The target is a thioesterase domain-containing protein from Pseudomonadota.

Target sequence: MSERFFEAIAAGKLPPPECAKTLGLEIIAYDLDAHTVELGFDGKPEFANPIGIVQGGFLSAMLDDCMGLASATMMNVGEFAPTLALNVQFHRPAKIGKLKGFGRVTMRGKEIFHLAGELFQDDKLVATANATSLFRKIAL

Starting nanobody, numbered sequentially along the chain: EVQLVESGGGLVQTGDSLRLSCAASGSSKVVFNIAWFRQAPGKQRELVARVGWYGGAEYADFAKVRFTISRDTAKQTVYLQMSSLRPEDTAVYYCAVHLQRKHYWGQGTQVTVSS

In silico complex, binder last:
């Protein structure tokens, strides 16, 4: 039986990917029964336009991480779920600084995850998203 | 409904070492990013250290050299290893997490460092 993805993370066996380092991703908490995650991110100065507003593309990447890690609550090491569609709605501008994100699995079909995500700054909602992803298993 | 319980406090002498433990329980959630705070008599509660997955641990200036935070996530436990203790480190030590929009705090463990 393959090791659970979040068991391997908890044991320190999975190094963070470079994209997560770029976004300043931190795992705050996760729920393996409800299939939810709570994450932290850095809205870095290099993500911002000249007036200090974090570009929406970077916020979208943060939301994709929220939803991807939510799907990972249902996966083992060696499984992955590339995003098929990512739909983001921006509600407030985000400034340089810390952000908090939430991801959840809303429904799992046979091969498709349906996911939702929310991104906050200073306890105010800045963006929401939904996504679909395709479950894949890497053969050894 | 997350509950945090500290242990490992006590009376020690200047120069001693002490390891505090913070155990998390009470829900299906795995709480990953737990921090240590302290409050000396008559002073405000202050951050000591925070553990994270990326970017390593964050330490207050007074703790950077002498204290080490670590995590055993399988046991849902975070440790604070304190070395070269001084009387100024005397305080109640709390672990905490900001989960969703609420701070969860333990009851605290007393650390007393005598001369």
């Amino acid at each position: 039986m393959s090791e659970r993805f979040f068991e391997a993370i908890a044991a320190g066996k999975l190094p963070p990917p470079e994209c997560a380092k770029t976004l300043g991703l931190e795992i705050i908490a996760y729920d393996l029964d409800a299939h939810t995650v709570e994450l932290g991110f850095d809205g870095k100065p290099e993500f911002a336009n000249p007036i200090g507003i974090v570009q929406g593309g970077f916020l979208s990447a943060m939301l994709d991480d929220c939803m991807g890690l939510a799907s990972a609550t249902m996966m083992n090491v060696g499984e992955f779920a590339p995003t098929l569609a990512l739909n983001v709605q921006f509600h407030r501008p985000a400034k340089i600084g810390k952000l908090k994100g939430f991801g959840r699995v809303t429904m799992r079909g046979k091969e498709i995850f349906h996911l939702a995500g929310e991104l906050f700054q200073d306890d105010k909602l800045v963006a929401t998203a939904n996504a679909t992803s395709l479950f894949r298993k890497i053969a050894l | 409904e997350v509950q945090l319980v500290e242990s490992g406090g006590g009376l020690v002498q200047t120069g001693d070492s002490l390891r505090l433990s913070c155990a998390a329980s009470g829900s299906s959630k795995v709480v990953f990013n737990i921090a240590w705070f302290r409050q000396a008599p008559g002073k405000q509660r202050e951050l000591v250290a925070r553990v994270g997955w990326y970017g390593g641990a964050e330490y207050a200036d007074f703790a950077k050299v002498r204290f080490t935070i670590s995590r055993d996530t399988a046991k849902q436990t975070v440790y604070l290893q304190m070395s070269s203790l001084r009387p100024e480190d005397t305080a109640v030590y709390y672990c905490a997490v900001h989960l969703q929009r609420k701070h969860y705090w333990g009851q605290g463990t007393q650390v007393t460092v005598s001369s």

All structures and outcomes here are computed predictions, and none is measured in an assay.

The first variant changes Lys29 to Ile in CDR1 and Gln100 to Arg in CDR3. Lys29 rests against target Asp31, and the Gln100 backbone hydrogen-bonds to target Glu38 and Lys100. With these mutations introduced, predicted affinity falls sharply. No reliable pose emerges, though repulsion between arginine and target Lys100 is one possible cause.

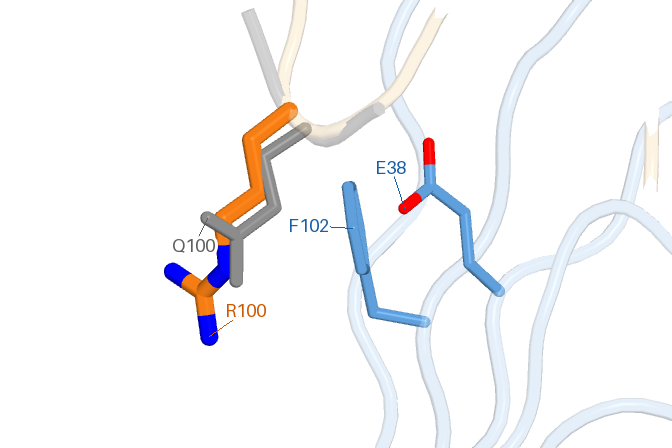
Gln100 to Arg, overlaid on the starting pose near target Glu38 and Phe102, with the old side chain gray, the new one orange and target residues blue. Each close-up shows one of several predicted models, with close polar atoms joined by dashes; the discussion ignores those that don't recur across predictions.

Next come Ser28 to His and Gln100 to Lys. Ser28, in CDR1, hydrogen-bonds to target Asp31. With the starting design as the baseline, the pair greatly lowers predicted affinity. The placement is again uncertain. A positive charge at 100 is common to both variants, but neither isolates it.

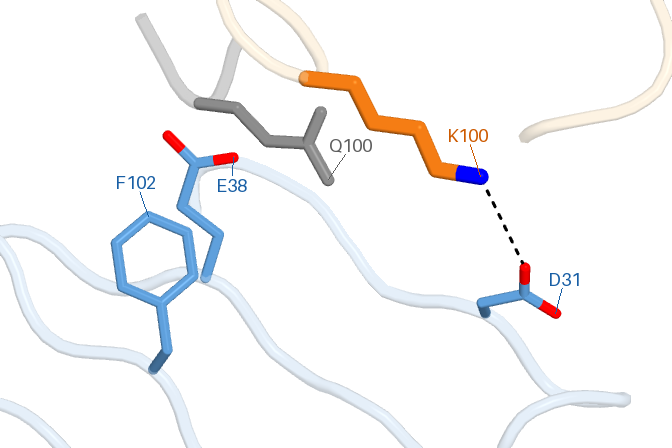
Gln100 to Lys, with target Asp31, Glu38 and Phe102.

Four CDR1 mutations follow: Ser28 to Trp, Lys29 to Arg, Val30 to Ile and Asn33 to Phe. Val30 and Asn33 pack against target Tyr30 and Ile28, respectively, and pair backbones with them. Asn33 also hydrogen-bonds to target Glu26. All told, this variant is predicted to bind much more weakly. It has no dependable pose; the added bulk may keep the loop from lying along the target strand.

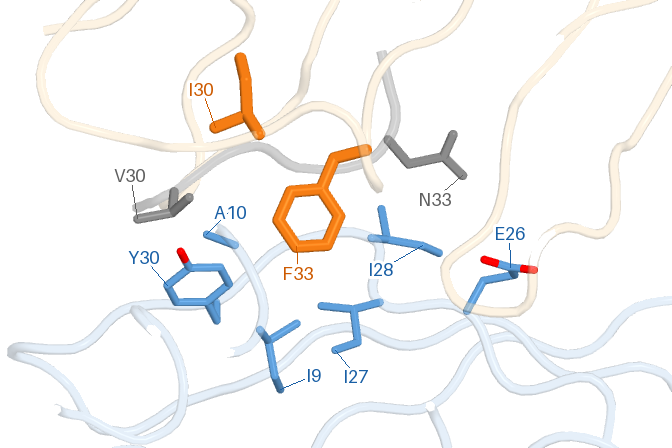
Asn33 to Phe and Val30 to Ile, with target Glu26, Ile27, Ile28 and Tyr30.

Another CDR1 set is Ser28 to Pro, Lys29 to Gln, Val31 to Glu and Phe32 to Val. Val31 only grazes target Ile28 and Ala29, whereas Phe32 packs against target Ala10, Ile27 and Tyr30 and pairs backbones with target Ile28. In this variant, the binder's modelled hold is far weaker. Without a settled pose the cause is unclear, although proline cannot replace the serine hydroxyl.

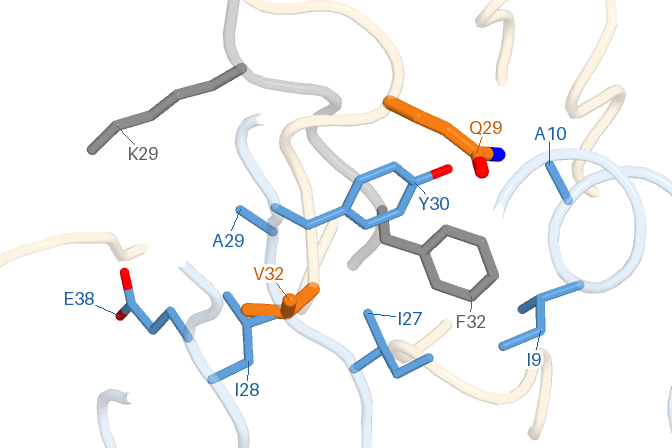
Phe32 to Val and Lys29 to Gln, overlaid on the starting pose near target Ala10, Ile27 and Tyr30.

Leu99 to Tyr alters a CDR3 residue that brushes target Ile28, Ala29 and Glu38. In a word, the prediction is worse. The complex is no longer placed with confidence, so perhaps this lightly touching position lacks room for a ring.

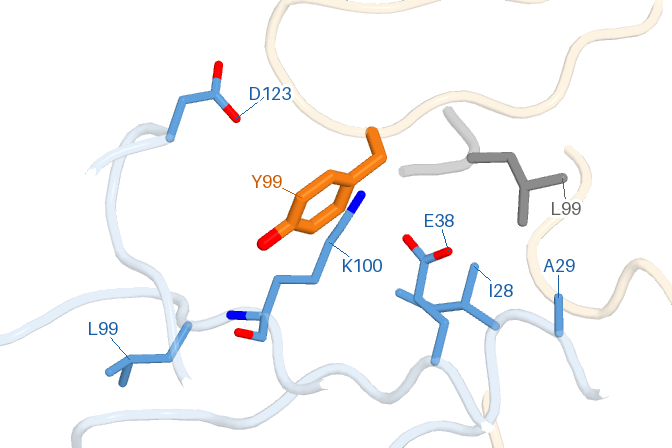
Leu99 to Tyr, overlaid on the starting pose near target Ile28, Ala29 and Glu38.

The next variant combines Lys29 to Arg, Phe32 to His, Leu99 to Arg and Arg101 to His. Arg101, in CDR3, lies against target Asp123 and hydrogen-bonds to its backbone. Set against the target, the variant shows a large loss in predicted affinity. No trustworthy pose results. Two hydrophobic side chains become polar, which may contribute.

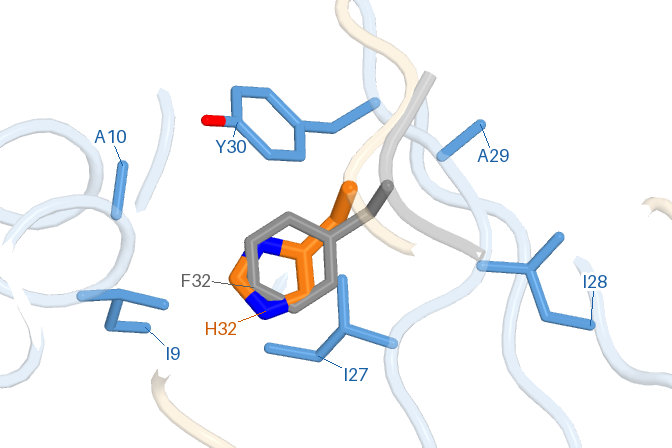
Phe32 to His, with target Ala10, Ile27 and Tyr30.

Ser28 to Ile and Asn33 to Gln replace the hydrogen-bond partners of target Asp31 and Glu26. With both introduced, computed affinity drops steeply. The pose is unresolved, but isoleucine has no hydroxyl, and glutamine's longer reach may misplace its amide.

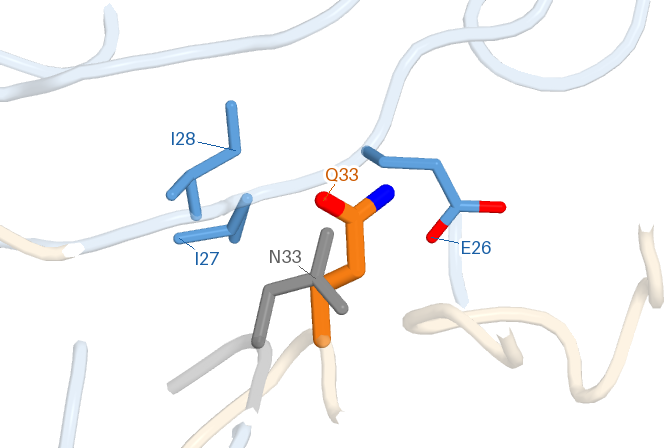
Asn33 to Gln, with target Glu26, Ile27 and Ile28.

Phe32 to Thr and Gln100 to Gly shrink the residue against target Ala10, Ile27 and Tyr30 and the one bonded to target Glu38 and Lys100. Relative to the starting design, the pair raises predicted affinity and becomes the working design. Thr32 keeps the backbone pairing and the contact with target Tyr30, and adds hydrogen bonds to the backbone of target Ile27 and Ile28. Gly100 keeps both backbone bonds, suggesting that they need no side chain. Binder Asn33 loses its backbone pairing, and Trp53 and Tyr54 in CDR2 lose some packing. Either mutation could account for the gain.

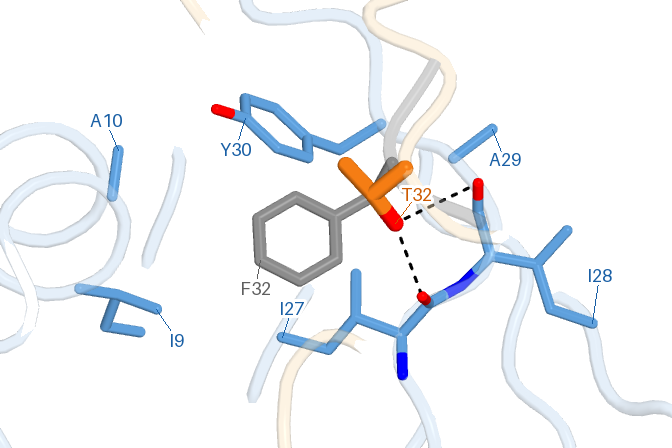
Phe32 to Thr, with target Ile27, Ile28 and Tyr30.

Arg101 to Asn shortens the side chain resting on target Asp123. Overall, this variant is predicted to bind more weakly. Asn101 scarcely reaches the aspartate, and binder His98 loses a backbone hydrogen bond to target Lys100. Lost reach or lost positive charge could explain the decline.

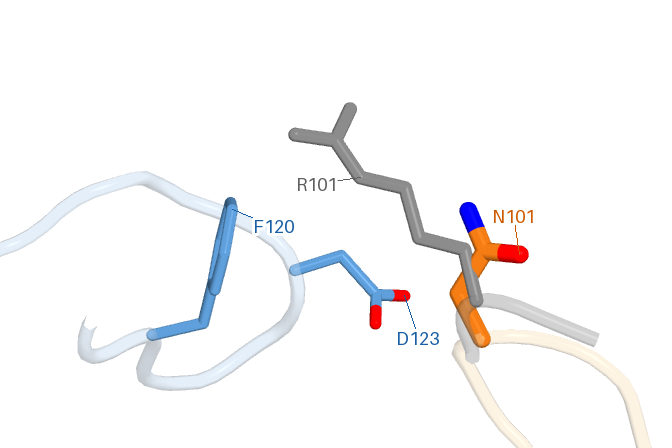
Arg101 to Asn, with target Phe120 and Asp123.

Thr32 to Leu removes the hydroxyl bonded to the backbone of target Ile27 and Ile28. Here the binder's predicted hold is stronger, and this becomes the working design. Leu32 packs against target Ile27 and Tyr30 while retaining the backbone pairing. Binder Trp53 gains contact with target Pro16 and Glu26 and a hydrogen bond to the backbone of target Leu25. Hydrophobic packing at 32, with a better-seated tryptophan, seems to outweigh the hydroxyl's bonds.

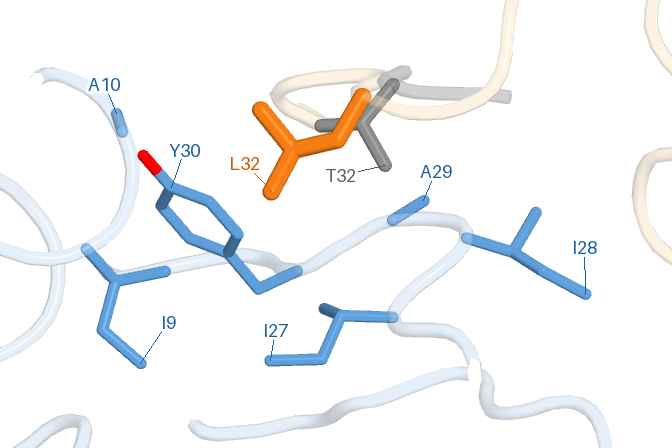
Thr32 to Leu, with target Ile27, Ile28 and Tyr30.

His98 to Arg changes a CDR3 residue that now only skims target Ile28, Glu38 and Lys100. Summed up in a word, the prediction is neutral, and His98 stays. Arg98 forms a salt bridge with target Asp123 but sits near target Lys100, so attraction and repulsion may cancel.

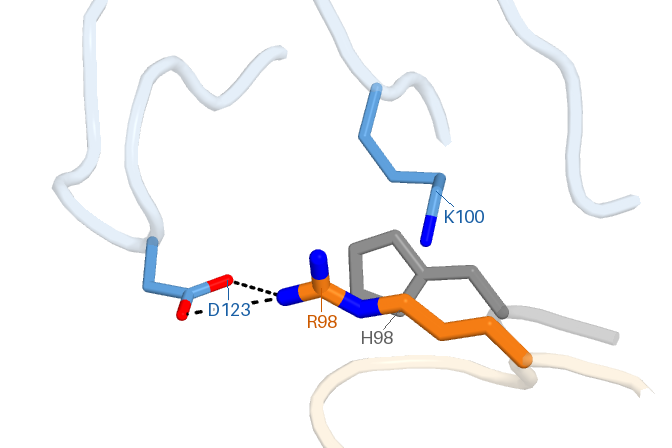
His98 to Arg, with target Lys100 and Asp123.

Leu32 to Val and Arg101 to Leu change the residues against target Ile27 and Tyr30 and target Asp123, respectively. This variant shows essentially no change in predicted affinity and is not kept. Val32 adds packing with target Ile28, and Leu101 touches target Phe120 as well as Asp123. Binder Asn33 regains its backbone pairing, while Trp53 trades its recent contacts for target Ala10. Gains and losses appear to balance, and charge at 101 may be dispensable.

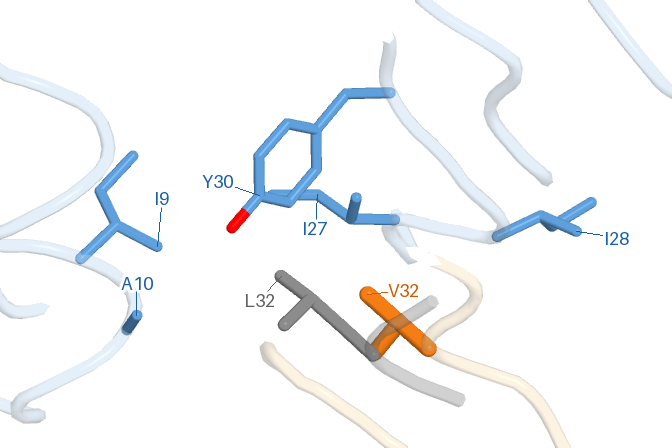
Leu32 to Val, with target Ile27, Ile28 and Tyr30.

Asn33 to Gly and His98 to Ala trim a side chain packed on target Ile28 and another lightly touching it. With these introduced, predicted affinity falls. Gly33 pairs backbones with target Ile28, and the Ala98 backbone bonds to target Lys100, but these bonds apparently do not repay the lost side-chain contact.

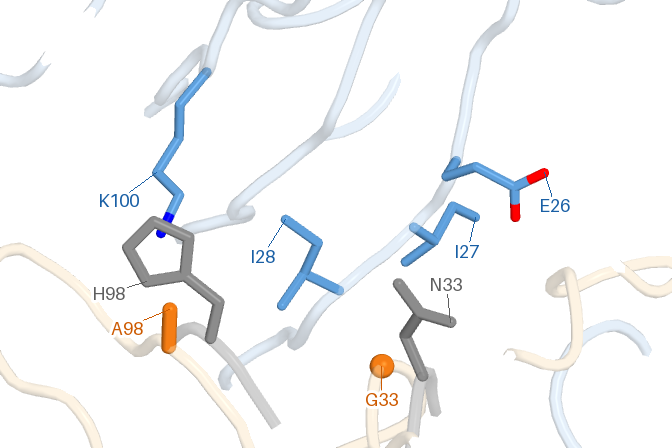
Asn33 to Gly and His98 to Ala, with target Glu26, Ile28 and Lys100.

Lys29 to Ile, Val31 to Ile, Tyr54 to Asp and His98 to Arg span all three loops. Lys29 touches target Asp31 and Tyr54 touches target Pro16, while Val31 and His98 make only glancing contact. Against the working design, the set raises predicted affinity and is carried forward. Ile29 still rests on target Asp31, Ile31 remains peripheral, and Asp54 has no steady partner. Arg98 again bridges to target Asp123 near Lys100, and binder Ser28 gains contact with target Asp33. Since Arg98 alone was neutral, the gain probably needs at least one other mutation, but the contacts do not reveal which.

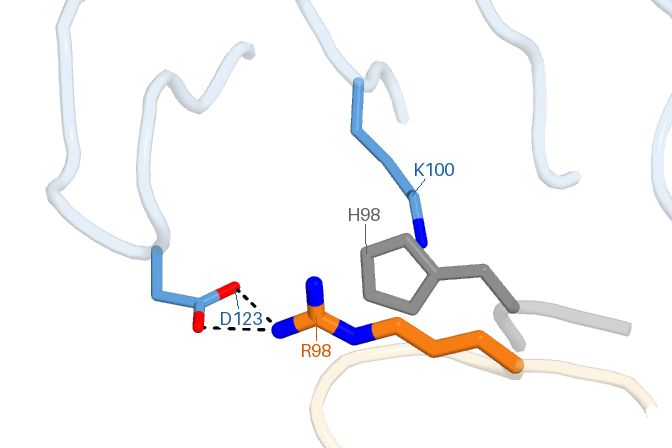
His98 to Arg, with target Lys100 and Asp123.

Ser28 to Gly, Val30 to Leu, Asn33 to Arg and Arg98 to Leu come together. The old residues touch, in order, target Asp31 and Asp33, Tyr30, Ile28, and Asp123. Taken together, the variant is expected to bind far more weakly. Leu30 adds contact with target Leu32, and Arg33 forms a salt bridge with target Glu26, though close to target Lys100. The serine's hydrogen bond and the bridge to target Asp123 both disappear, which may outweigh those additions.

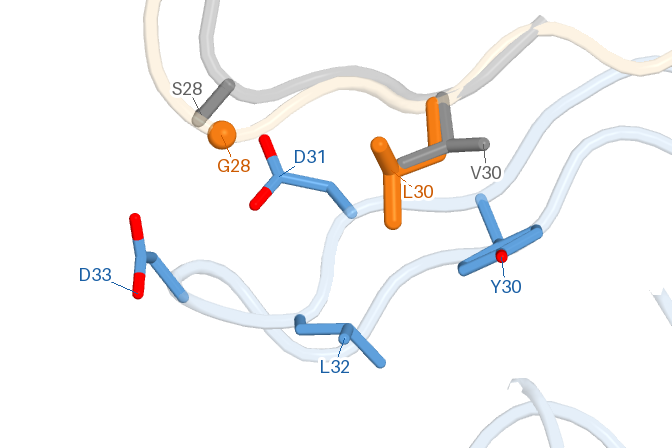
Val30 to Leu and Ser28 to Gly, with target Tyr30, Asp31, Leu32 and Asp33.

Leu32 to Ala and Arg101 to Gln shorten the side chains against target Ile27 and Tyr30 and target Asp123, respectively. In this variant, the modelled hold is much weaker. Gln101 retains contact with target Asp123 and bonds to its backbone, but Ala32 no longer reaches target Tyr30. Binder Asn33 loses its packing on target Ile28, and Trp53 its bond to target Leu25. Too little bulk at 32 is a plausible cause, though it is not isolated.

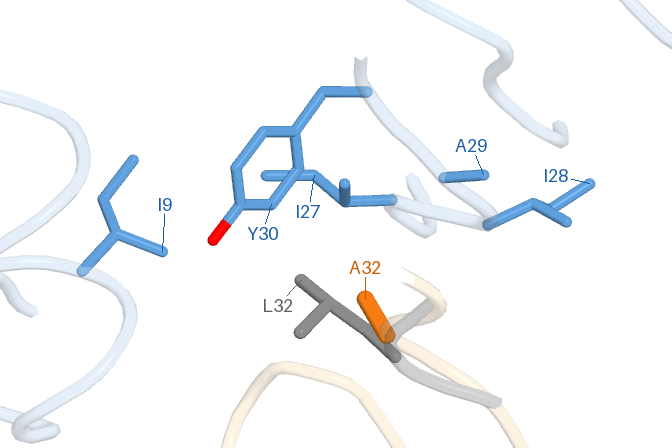
Leu32 to Ala, with target Ile27, Ile28 and Tyr30.

The best design carries Ile29, Ile31, Leu32, Asp54, Arg98 and Gly100. It has a confidently modelled interface and is predicted to bind far better than the start.

Final sequence: EVQLVESGGGLVQTGDSLRLSCAASGSSIVILNIAWFRQAPGKQRELVARVGWDGGAEYADFAKVRFTISRDTAKQTVYLQMSSLRPEDTAVYYCAVRLGRKHYWGQGTQVTVSS

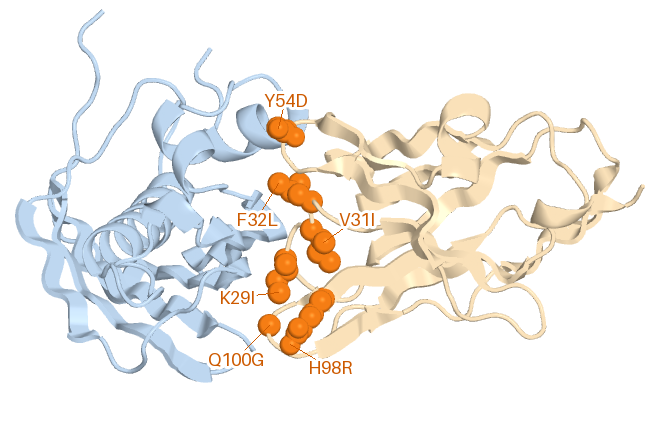
The final complex, with the target pale blue, the binder pale orange and side chains that differ from the start as orange spheres.

The predictions favor a binder whose CDR1 lies along the target strand, with Val30 and Leu32 pairing backbones with target Tyr30 and Ile28. Position 32 suits a medium-sized hydrophobic side chain that reaches target Ile27 and Tyr30, with leucine preferred to threonine. Binder Trp53, never mutated, supplies a large aromatic surface against target Ile9, Pro16 and Ile27. The small, polar Ser28 and Asn33 appear worth keeping, since every variant replacing either fares worse, although none changes them alone.

In CDR3, the predictions favor a backbone at 100 that bonds to target Glu38 and Lys100, for which glycine suffices, and a side chain at 101 that packs against target Asp123. Arg98 can bridge to that aspartate but brings no predicted gain by itself. They argue against tyrosine at 99 and asparagine at 101 and, less firmly, against alanine at 32 and a positive charge at 100.